# Editing a nanobody against a Fido domain protein

Target sequence: MRVHYLSYEILVNINREITSTYGLAYGILNERALESILETVKYKGSPLKSKKENLAEKAAYLLYELIAQHPFVDGNKRTALIATITFLELNGYQLEFEEKEAEELTIAIGRGKTSYPEVRRWIIGRLKTK

Starting nanobody: QVQLVETGGGLVQAGGSLRLSCVASGGTLGSLYVGWFRQAPGKERDFVAGIFTKVGITYYQDSVKGRFTISRDNAKNTVYLQMNSLKPEDTAVYYCKATENKDTRRGSFSYVWGRGTLVTVSS

Here is the predicted structure of the unmutated complex.
Amino acid sequence: MRVHYLSYEILVNINREITSTYGLAYGILNERALESILETVKYKGSPLKSKKENLAEKAAYLLYELIAQHPFVDGNKRTALIATITFLELNGYQLEFEEKEAEELTIAIGRGKTSYPEVRRWIIGRLKTK
Amino acid sequence: QVQLVETGGGLVQAGGSLRLSCVASGGTLGSLYVGWFRQAPGKERDFVAGIFTKVGITYYQDSVKGRFTISRDNAKNTVYLQMNSLKPEDTAVYYCKATENKDTRRGSFSYVWGRGTLVTVSS
Repeated sequence: MRVHYLSYEILVNINREITSTYGLAYGILNERALESILETVKYKGSPLKSKKENLAEKAAYLLYELIAQHPFVDGNKRTALIATITFLELNGYQLEFEEKEAEELTIAIGRGKTSYPEVRRWIIGRLKTK
Repeated sequence: QVQLVETGGGLVQAGGSLRLSCVASGGTLGSLYVGWFRQAPGKERDFVAGIFTKVGITYYQDSVKGRFTISRDNAKNTVYLQMNSLKPEDTAVYYCKATENKDTRRGSFSYVWGRGTLVTVSS
């Protein structure tokens, strides 16, 4: 029933984990974008949709915008994917995917070759409760 | 592939404490993060707590905040869940999950689950 959201601190620390792990440059290019994404995700969804559908919309928004807006210096695709997985886990869902599927999707987002509704459909088809 | 084994479960009275351990074998825990999940009888598996392995940041499900603490001992290749002020509703099989970084230049992840350890909290 209640949706649990990532804090700004957690999101930034996911990027620090990623950049530290892969030897990438750490930095925030757009703090306002991070704040806006985290606030706006709360309003994604509809009271007419199921919890699963609403979580998928919220997750898709998070994944799409963290890549498209490129708010970090580096590691935006990997940060976005881990942030999305973490958000879903906090809400009782596991995202299941093959590695090449996630790579193709995140690249497509970054190149403007996919849309938010397509990302939402991709996520909803891969959600499991555990 | 790394295998995970949970230990430390058992029967405890409400208000008591238990410390769960998640030990990796067959390799080192090189994961991006490790999480504890639990499954009560007849219910779906639910998130409990997680830790990011390099920066050490932790996060918790609201129902366990202030009572449970997740930590990592790199020297022992082990992640712990310290459970204090236990309640009957904490009764569940507890699982650890590692998100393994497959550094194949594709940036992929895989999941490894432990077999679980039973925690029973009596009133």

The target was a Fido domain-containing protein from the TACK group. The site lay mainly on helices, around N13–Y22, R78–L90 and E99–E103, with a loop at Q94–E98 and residues near both chain ends. Numbering is sequential along each chain, without an antibody scheme, and all edits were to the nanobody.

Every structure and effect on binding here came from computation, not experiment. The starting nanobody had no reliable modelled pose.

## Round 1: F52→I, Y59→F, K102→R

The predicted change in binding for these edits was a decrease. CDR2 lost a ring and a hydroxyl, and CDR3 exchanged one positive side chain for another. Neither version docked convincingly, so contacts offered no explanation.

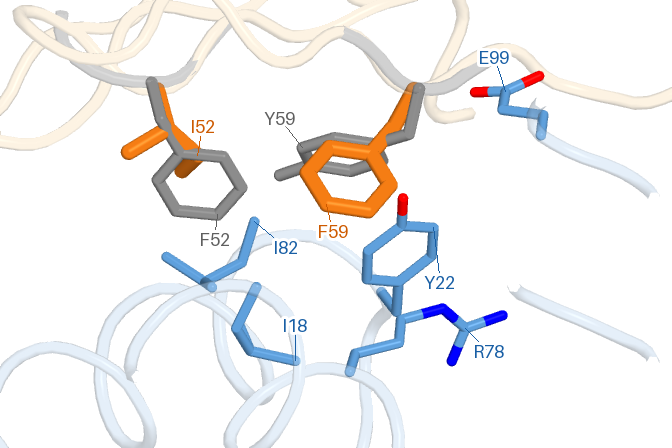
F52→I and Y59→F overlaid near target I18, Y22 and I82, with old side chains gray, new ones orange and target residues blue. Here and below, any dashes link polar atoms that lie close in one sampled model; the text counts only contacts that most of the models share.

## Round 2: F109→S

Against the target, F109→S made for a worse predicted binder. A CDR3 ring gave way to a small polar group, and the pose stayed uncertain.

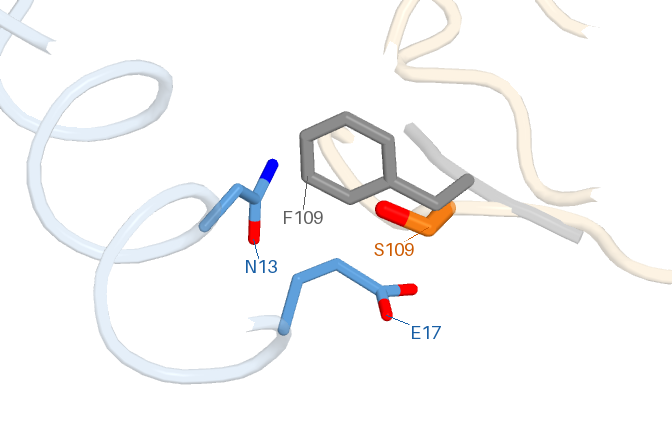
F109→S overlaid near target N13 and E17.

## Round 3: S31→K, R106→H, Y111→T

What these edits did, basically, was reduce predicted binding. CDR1 gained a charge and two CDR3 side chains shrank, with no trustworthy pose to interpret.

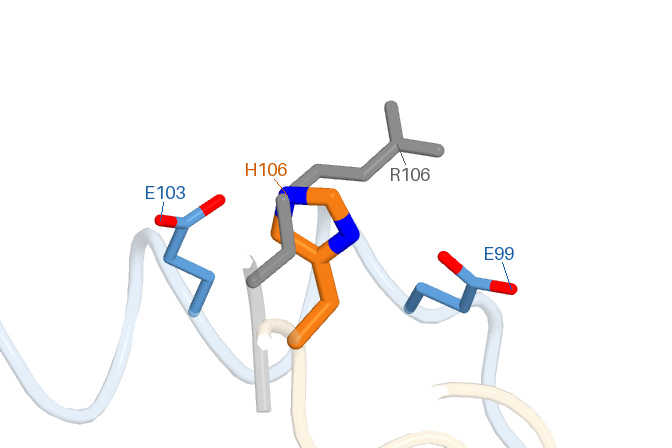
R106→H near target E99 and E103.

## Round 4: L32→Y, K54→P, F109→L

The computed effect of this set was a drop in binding. It added a ring to CDR1, stiffened CDR2 and removed a ring from CDR3, leaving the placement unresolved.

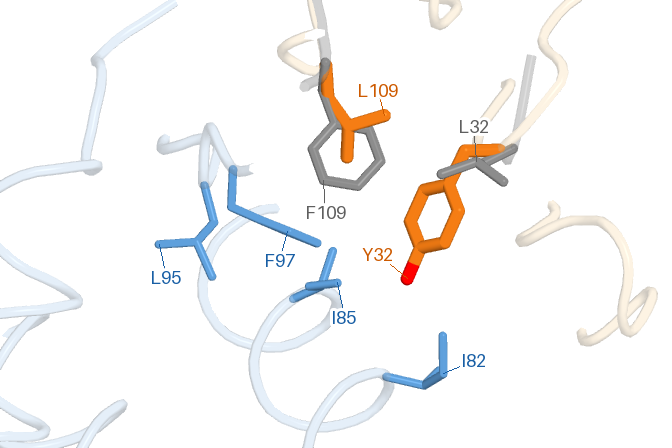
L32→Y and F109→L overlaid near target I82, I85, L95 and F97.

## Round 5: F109→R

F109→R gave a poorer predicted binder, again without a dependable pose. Like serine, arginine was less hydrophobic than the original, which may have mattered.

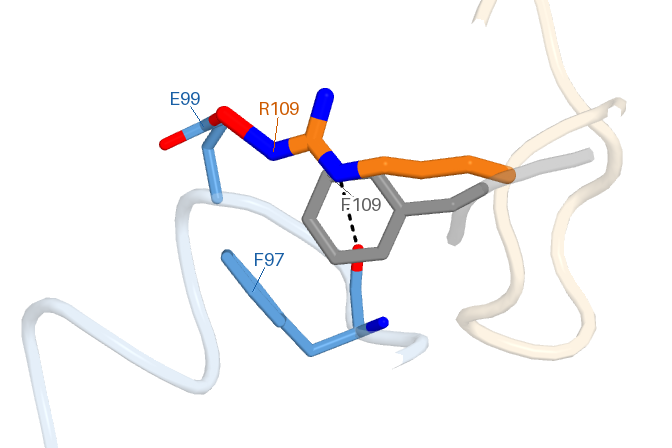
F109→R overlaid near target F97 and E99.

## Round 6: Y111→D

Y111→D weakened modelled binding. An acid replaced a CDR3 aromatic, but the docking was too uncertain to say why that hurt.

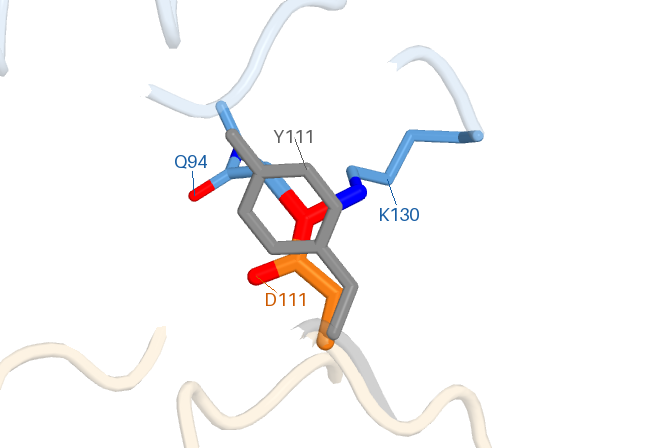
Y111→D overlaid near target Q94 and K130.

## Round 7: F52→I, R106→V, F109→Y

The predicted result of these CDR2 and CDR3 edits was weaker binding. Position 109 stayed aromatic, but no credible pose emerged. The starting sequence remained the best design so far.

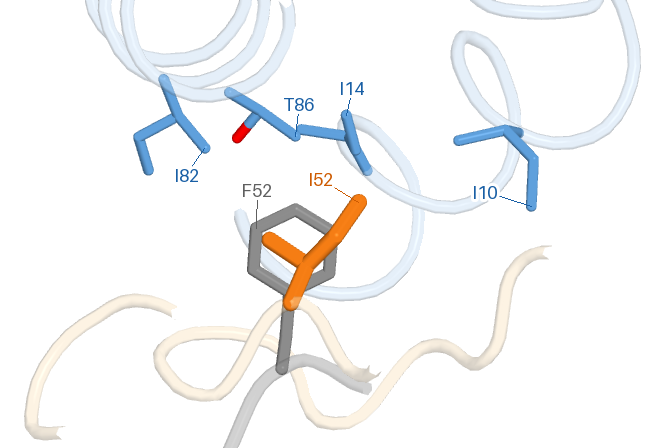
F52→I overlaid near target I10, I14, I82 and T86.

## Round 8: S110→P

Against the target, S110→P made for a better predicted binder, and it was kept. The nanobody now had a well-defined pose, with P110 in CDR3 resting against target E99. Proline restricts the backbone, so it plausibly held the loop in a shape suited to this surface.

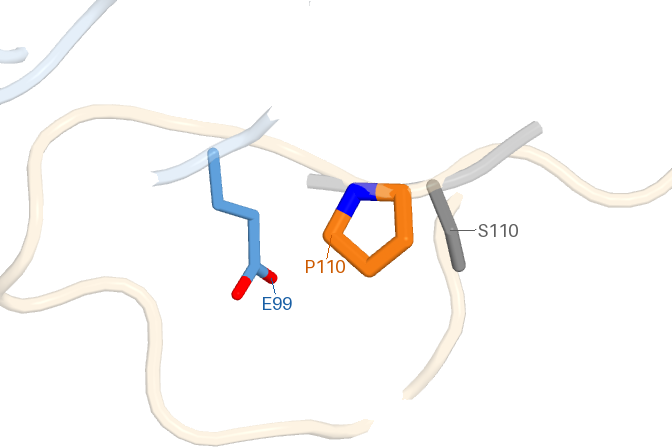
S110→P beside target E99.

## Round 9: G30→S, V55→L, R106→S

What this trio did was boost predicted binding, and it was carried forward. In CDR2, V55 had packed against target R16 and E17. The longer L55 lay against R16 and S20, keeping the backbone hydrogen bond to E17. In CDR3, R106 had only grazed target E99 and E103, whereas S106 settled against E103. Position 30 made no lasting contact either way.

Nanobody Y33 also gained packing on target I82, while K54 lost its packing on E17. A closer fit may have helped, but no single edit could be credited.

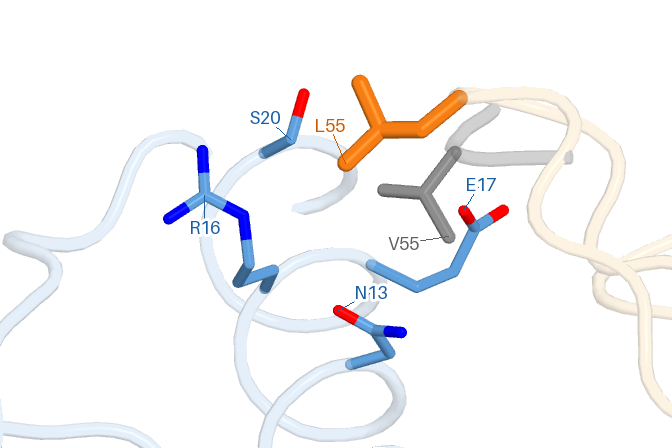
V55→L among target N13, R16, E17 and S20.

## Round 10: L32→K, Y33→F, I57→L

The predicted change for these edits was a large decrease in binding, and the pose became unreliable. In CDR1, L32 had nestled against target I18, T21 and I82, while Y33 touched I82 and hydrogen-bonded to E89. I57 in CDR2 had rested on target N13. Putting a charge on a largely hydrophobic patch and removing a bonding hydroxyl were both plausible causes.

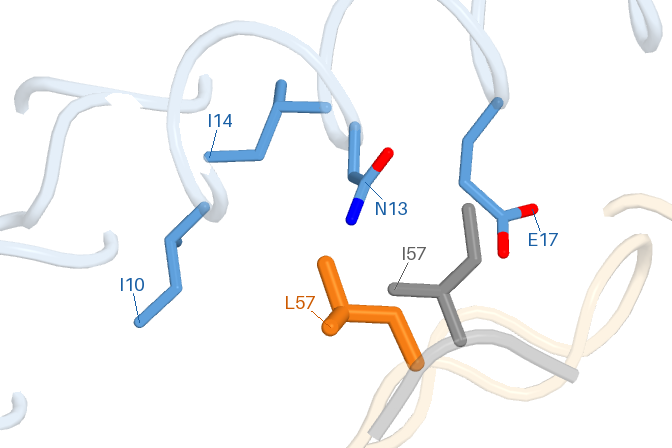
I57→L near target I10, N13, I14 and E17.

## Round 11: E100→R

E100→R made for an essentially unchanged predicted binder and was not kept. Neither side chain at this CDR3 position held a contact with the target, which probably explained why reversing the charge mattered so little.

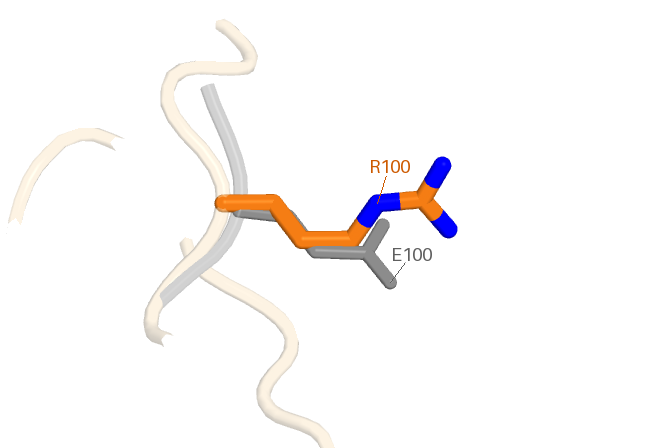
E100→R, with no target residue near enough to draw.

## Round 12: L55→I, Y59→D, S106→L

These edits sharply reduced modelled binding, leaving no convincing pose. L55 had contacted target R16, E17 and S20, Y59 in CDR2 had covered I10 and T86, and S106 had sat against E103. Aspartate was an unlikely substitute for a ring on that partly hydrophobic surface, though the other edits could also have spoiled the fit.

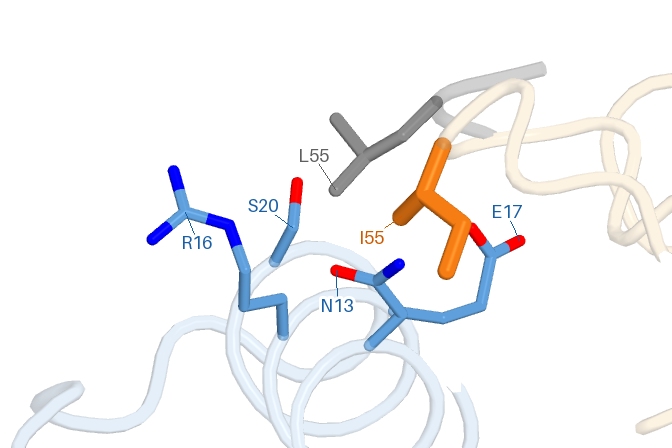
L55→I laid onto the earlier pose, near target R16, E17 and S20.

## Round 13: G56→N, T99→R, Y111→N

The computed effect of this set was a steep fall in binding. Position 56 in CDR2 lost its faint contact with target E17. In CDR3, position 99 went from brushing target I82 to brushing Q94 and L95, and position 111 traded light contact with L95 and E96 for a hydrogen bond to Q94.

The pose moved, separating nanobody L32 from target I18 and Y33 from I82, and breaking the salt bridge from framework D62 to target R2. The new bond apparently could not compensate.

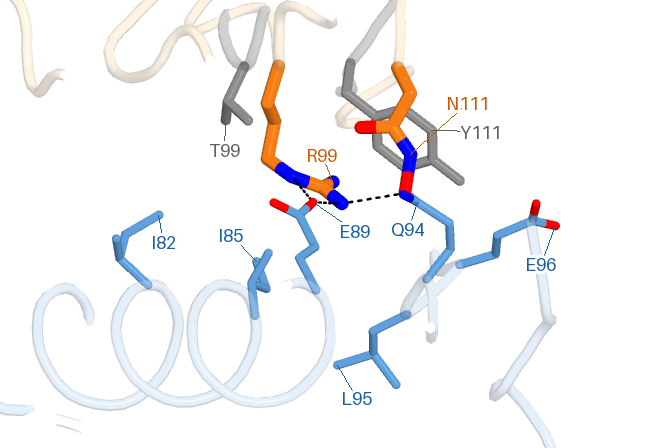
T99→R and Y111→N near target I82, Q94, L95 and E96.

## Round 14: Y33→G, I57→S, D103→G

Against the target, this combination made for a worse predicted binder. G33 lost tyrosine's contacts with target I82 and E89, S57 still rested on N13, and G103 in CDR3 gave up slight contacts with Y22 and R78. As the nanobody shifted, L32 left target I18, N101 lost its hydrogen bond to Y22, and S106 left E103. Removing the tyrosine may have cost an anchor.

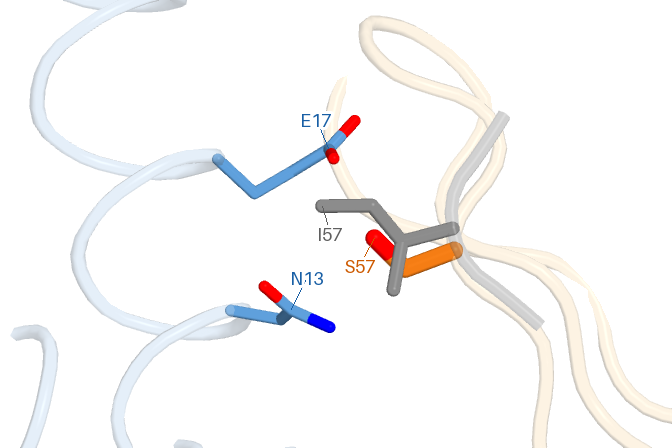
I57→S near target N13 and E17.

## Round 15: I57→S, N101→L, D103→G

What these edits did was greatly boost predicted binding, and all were kept. The pose rearranged. S57 left target N13 for E17, packing there and hydrogen-bonding through both side chain and backbone. N101 in CDR3 had hydrogen-bonded to target Y22. L101 did so through its backbone, while its side chain packed among R78, L81 and I82.

G103 exchanged marginal contacts with target Y22 and R78 for a backbone bond to E99, and the K102 and S108 backbones also bonded to E99. Nanobody G56 gained a backbone bond to E17 as T53 lost one, and the Y33–I82 and S106–E103 packing disappeared.

Leucine probably supplied a hydrophobic anchor, while removing aspartate may have eased the approach to acidic E99. I57→S and D103→G had also appeared in round 14, but alongside Y33→G, so the comparison did not isolate N101→L.

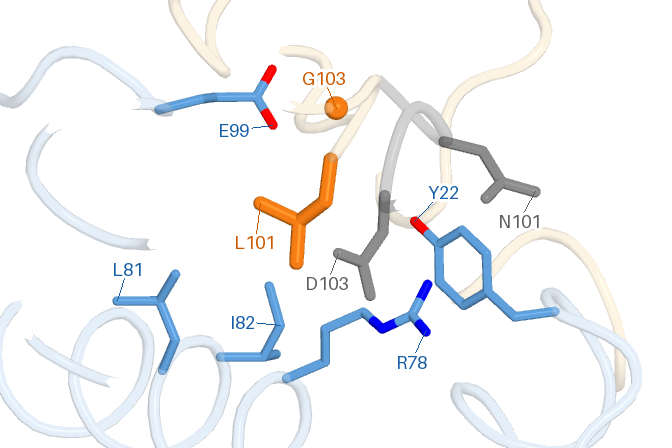
N101→L and D103→G overlaid near target Y22, R78, L81, I82 and E99.

## Round 16: K54→R, K102→G, G107→P

The predicted change here was a large loss of binding. K54 in CDR2 had lain against target S20 and T21, but R54 kept only S20. G102 lost the backbone bond to target E99, and position 107 went from skimming E98 to skimming E99.

Nanobody Q61 picked up target H4, but E44 left T129, F47 left E89 and P110 left E99. Changing the backbone's flexibility at these CDR3 positions may have unsettled the loop.

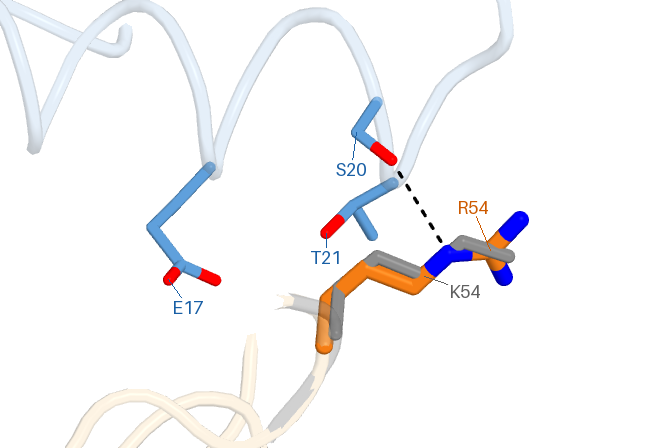
K54→R near target E17, S20 and T21.

## Round 17: F52→R, L101→Y, G103→R

This set made for a much worse predicted binder, with no reliable pose. F52 in CDR2 had packed against target I14, E17 and I82, L101 against R78, L81 and I82, and G103 had bonded to E99. Charge at a hydrophobic contact, or extra bulk in CDR3, could have disrupted that arrangement.

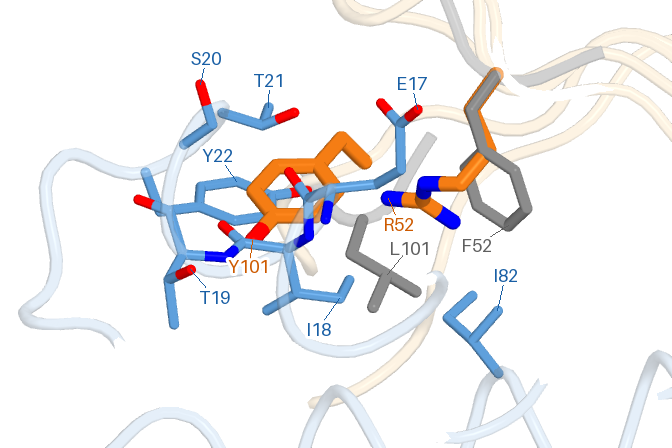
F52→R and L101→Y laid onto the earlier pose, near target E17, I18, Y22 and I82.

## Round 18: L101→D

What L101→D did was cut predicted binding severely. Aspartate only grazed target Y22, losing the backbone bond there and the packing on R78, L81 and I82. Nanobody F109 gained contact with I82, but the backbone bonds from K102, G103 and S108 to target E99 vanished. This single edit suggested that leucine both filled a hydrophobic patch and positioned the rest of CDR3. Nearby R78 did not rescue an acid.

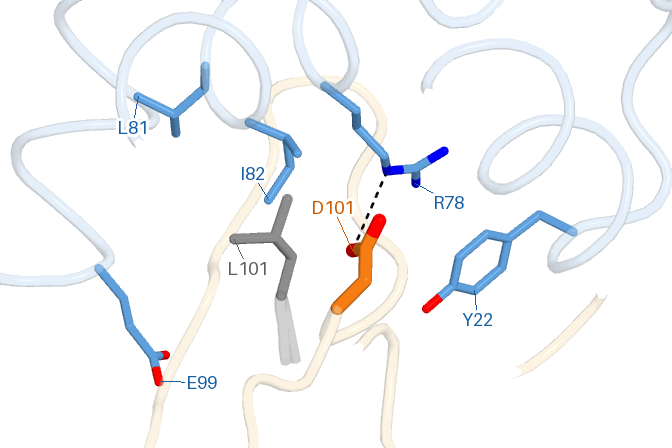
L101→D near target Y22, R78, L81, I82 and E99.

## The resulting design

The best design overall came from round 15: QVQLVETGGGLVQAGGSLRLSCVASGGTLSSLYVGWFRQAPGKERDFVAGIFTKLGSTYYQDSVKGRFTISRDNAKNTVYLQMNSLKPEDTAVYYCKATELKGTRSGSFPYVWGRGTLVTVSS

It carried G30→S, V55→L, I57→S, N101→L, D103→G, R106→S and S110→P, with a confidently modelled interface and far better predicted binding than the start.

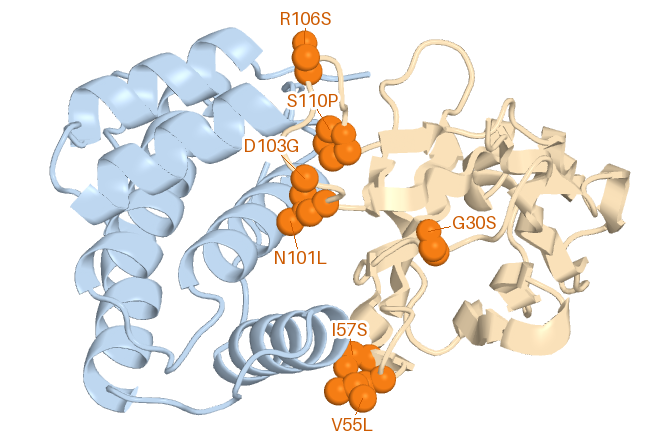
The whole complex, with target pale blue, nanobody pale orange and side chains changed from the start as orange spheres.

## What this target wants from a binder

The predictions favor hydrophobic side chains around target I82, supplied by nanobody L32, F52 and L101. They also favor hydrogen bonds to two target glutamates: E17 from the backbone of nanobody residues 55–57 and the S57 hydroxyl, and E99 from K102, G103 and S108. The best evidence from single edits supports leucine over aspartate at 101 and proline over serine at 110.

Around that core, the model keeps nanobody F109 and P110 against target F97, Y111 against E96, and Y59 hydrogen-bonded to T86. Framework F37 and F47 pack on target E89, while K97 and D62 form salt bridges with E89 and R2, respectively.

The predictions argue against an acid at nanobody position 101 and against trading away the rings at 109 and 111, although those rings were tested singly only before a pose emerged. More tentatively, since the edits came in groups, they disfavor charge at 32, 52 or 59, bulk at 103, and changes that disturb the CDR3 backbone beside target E99.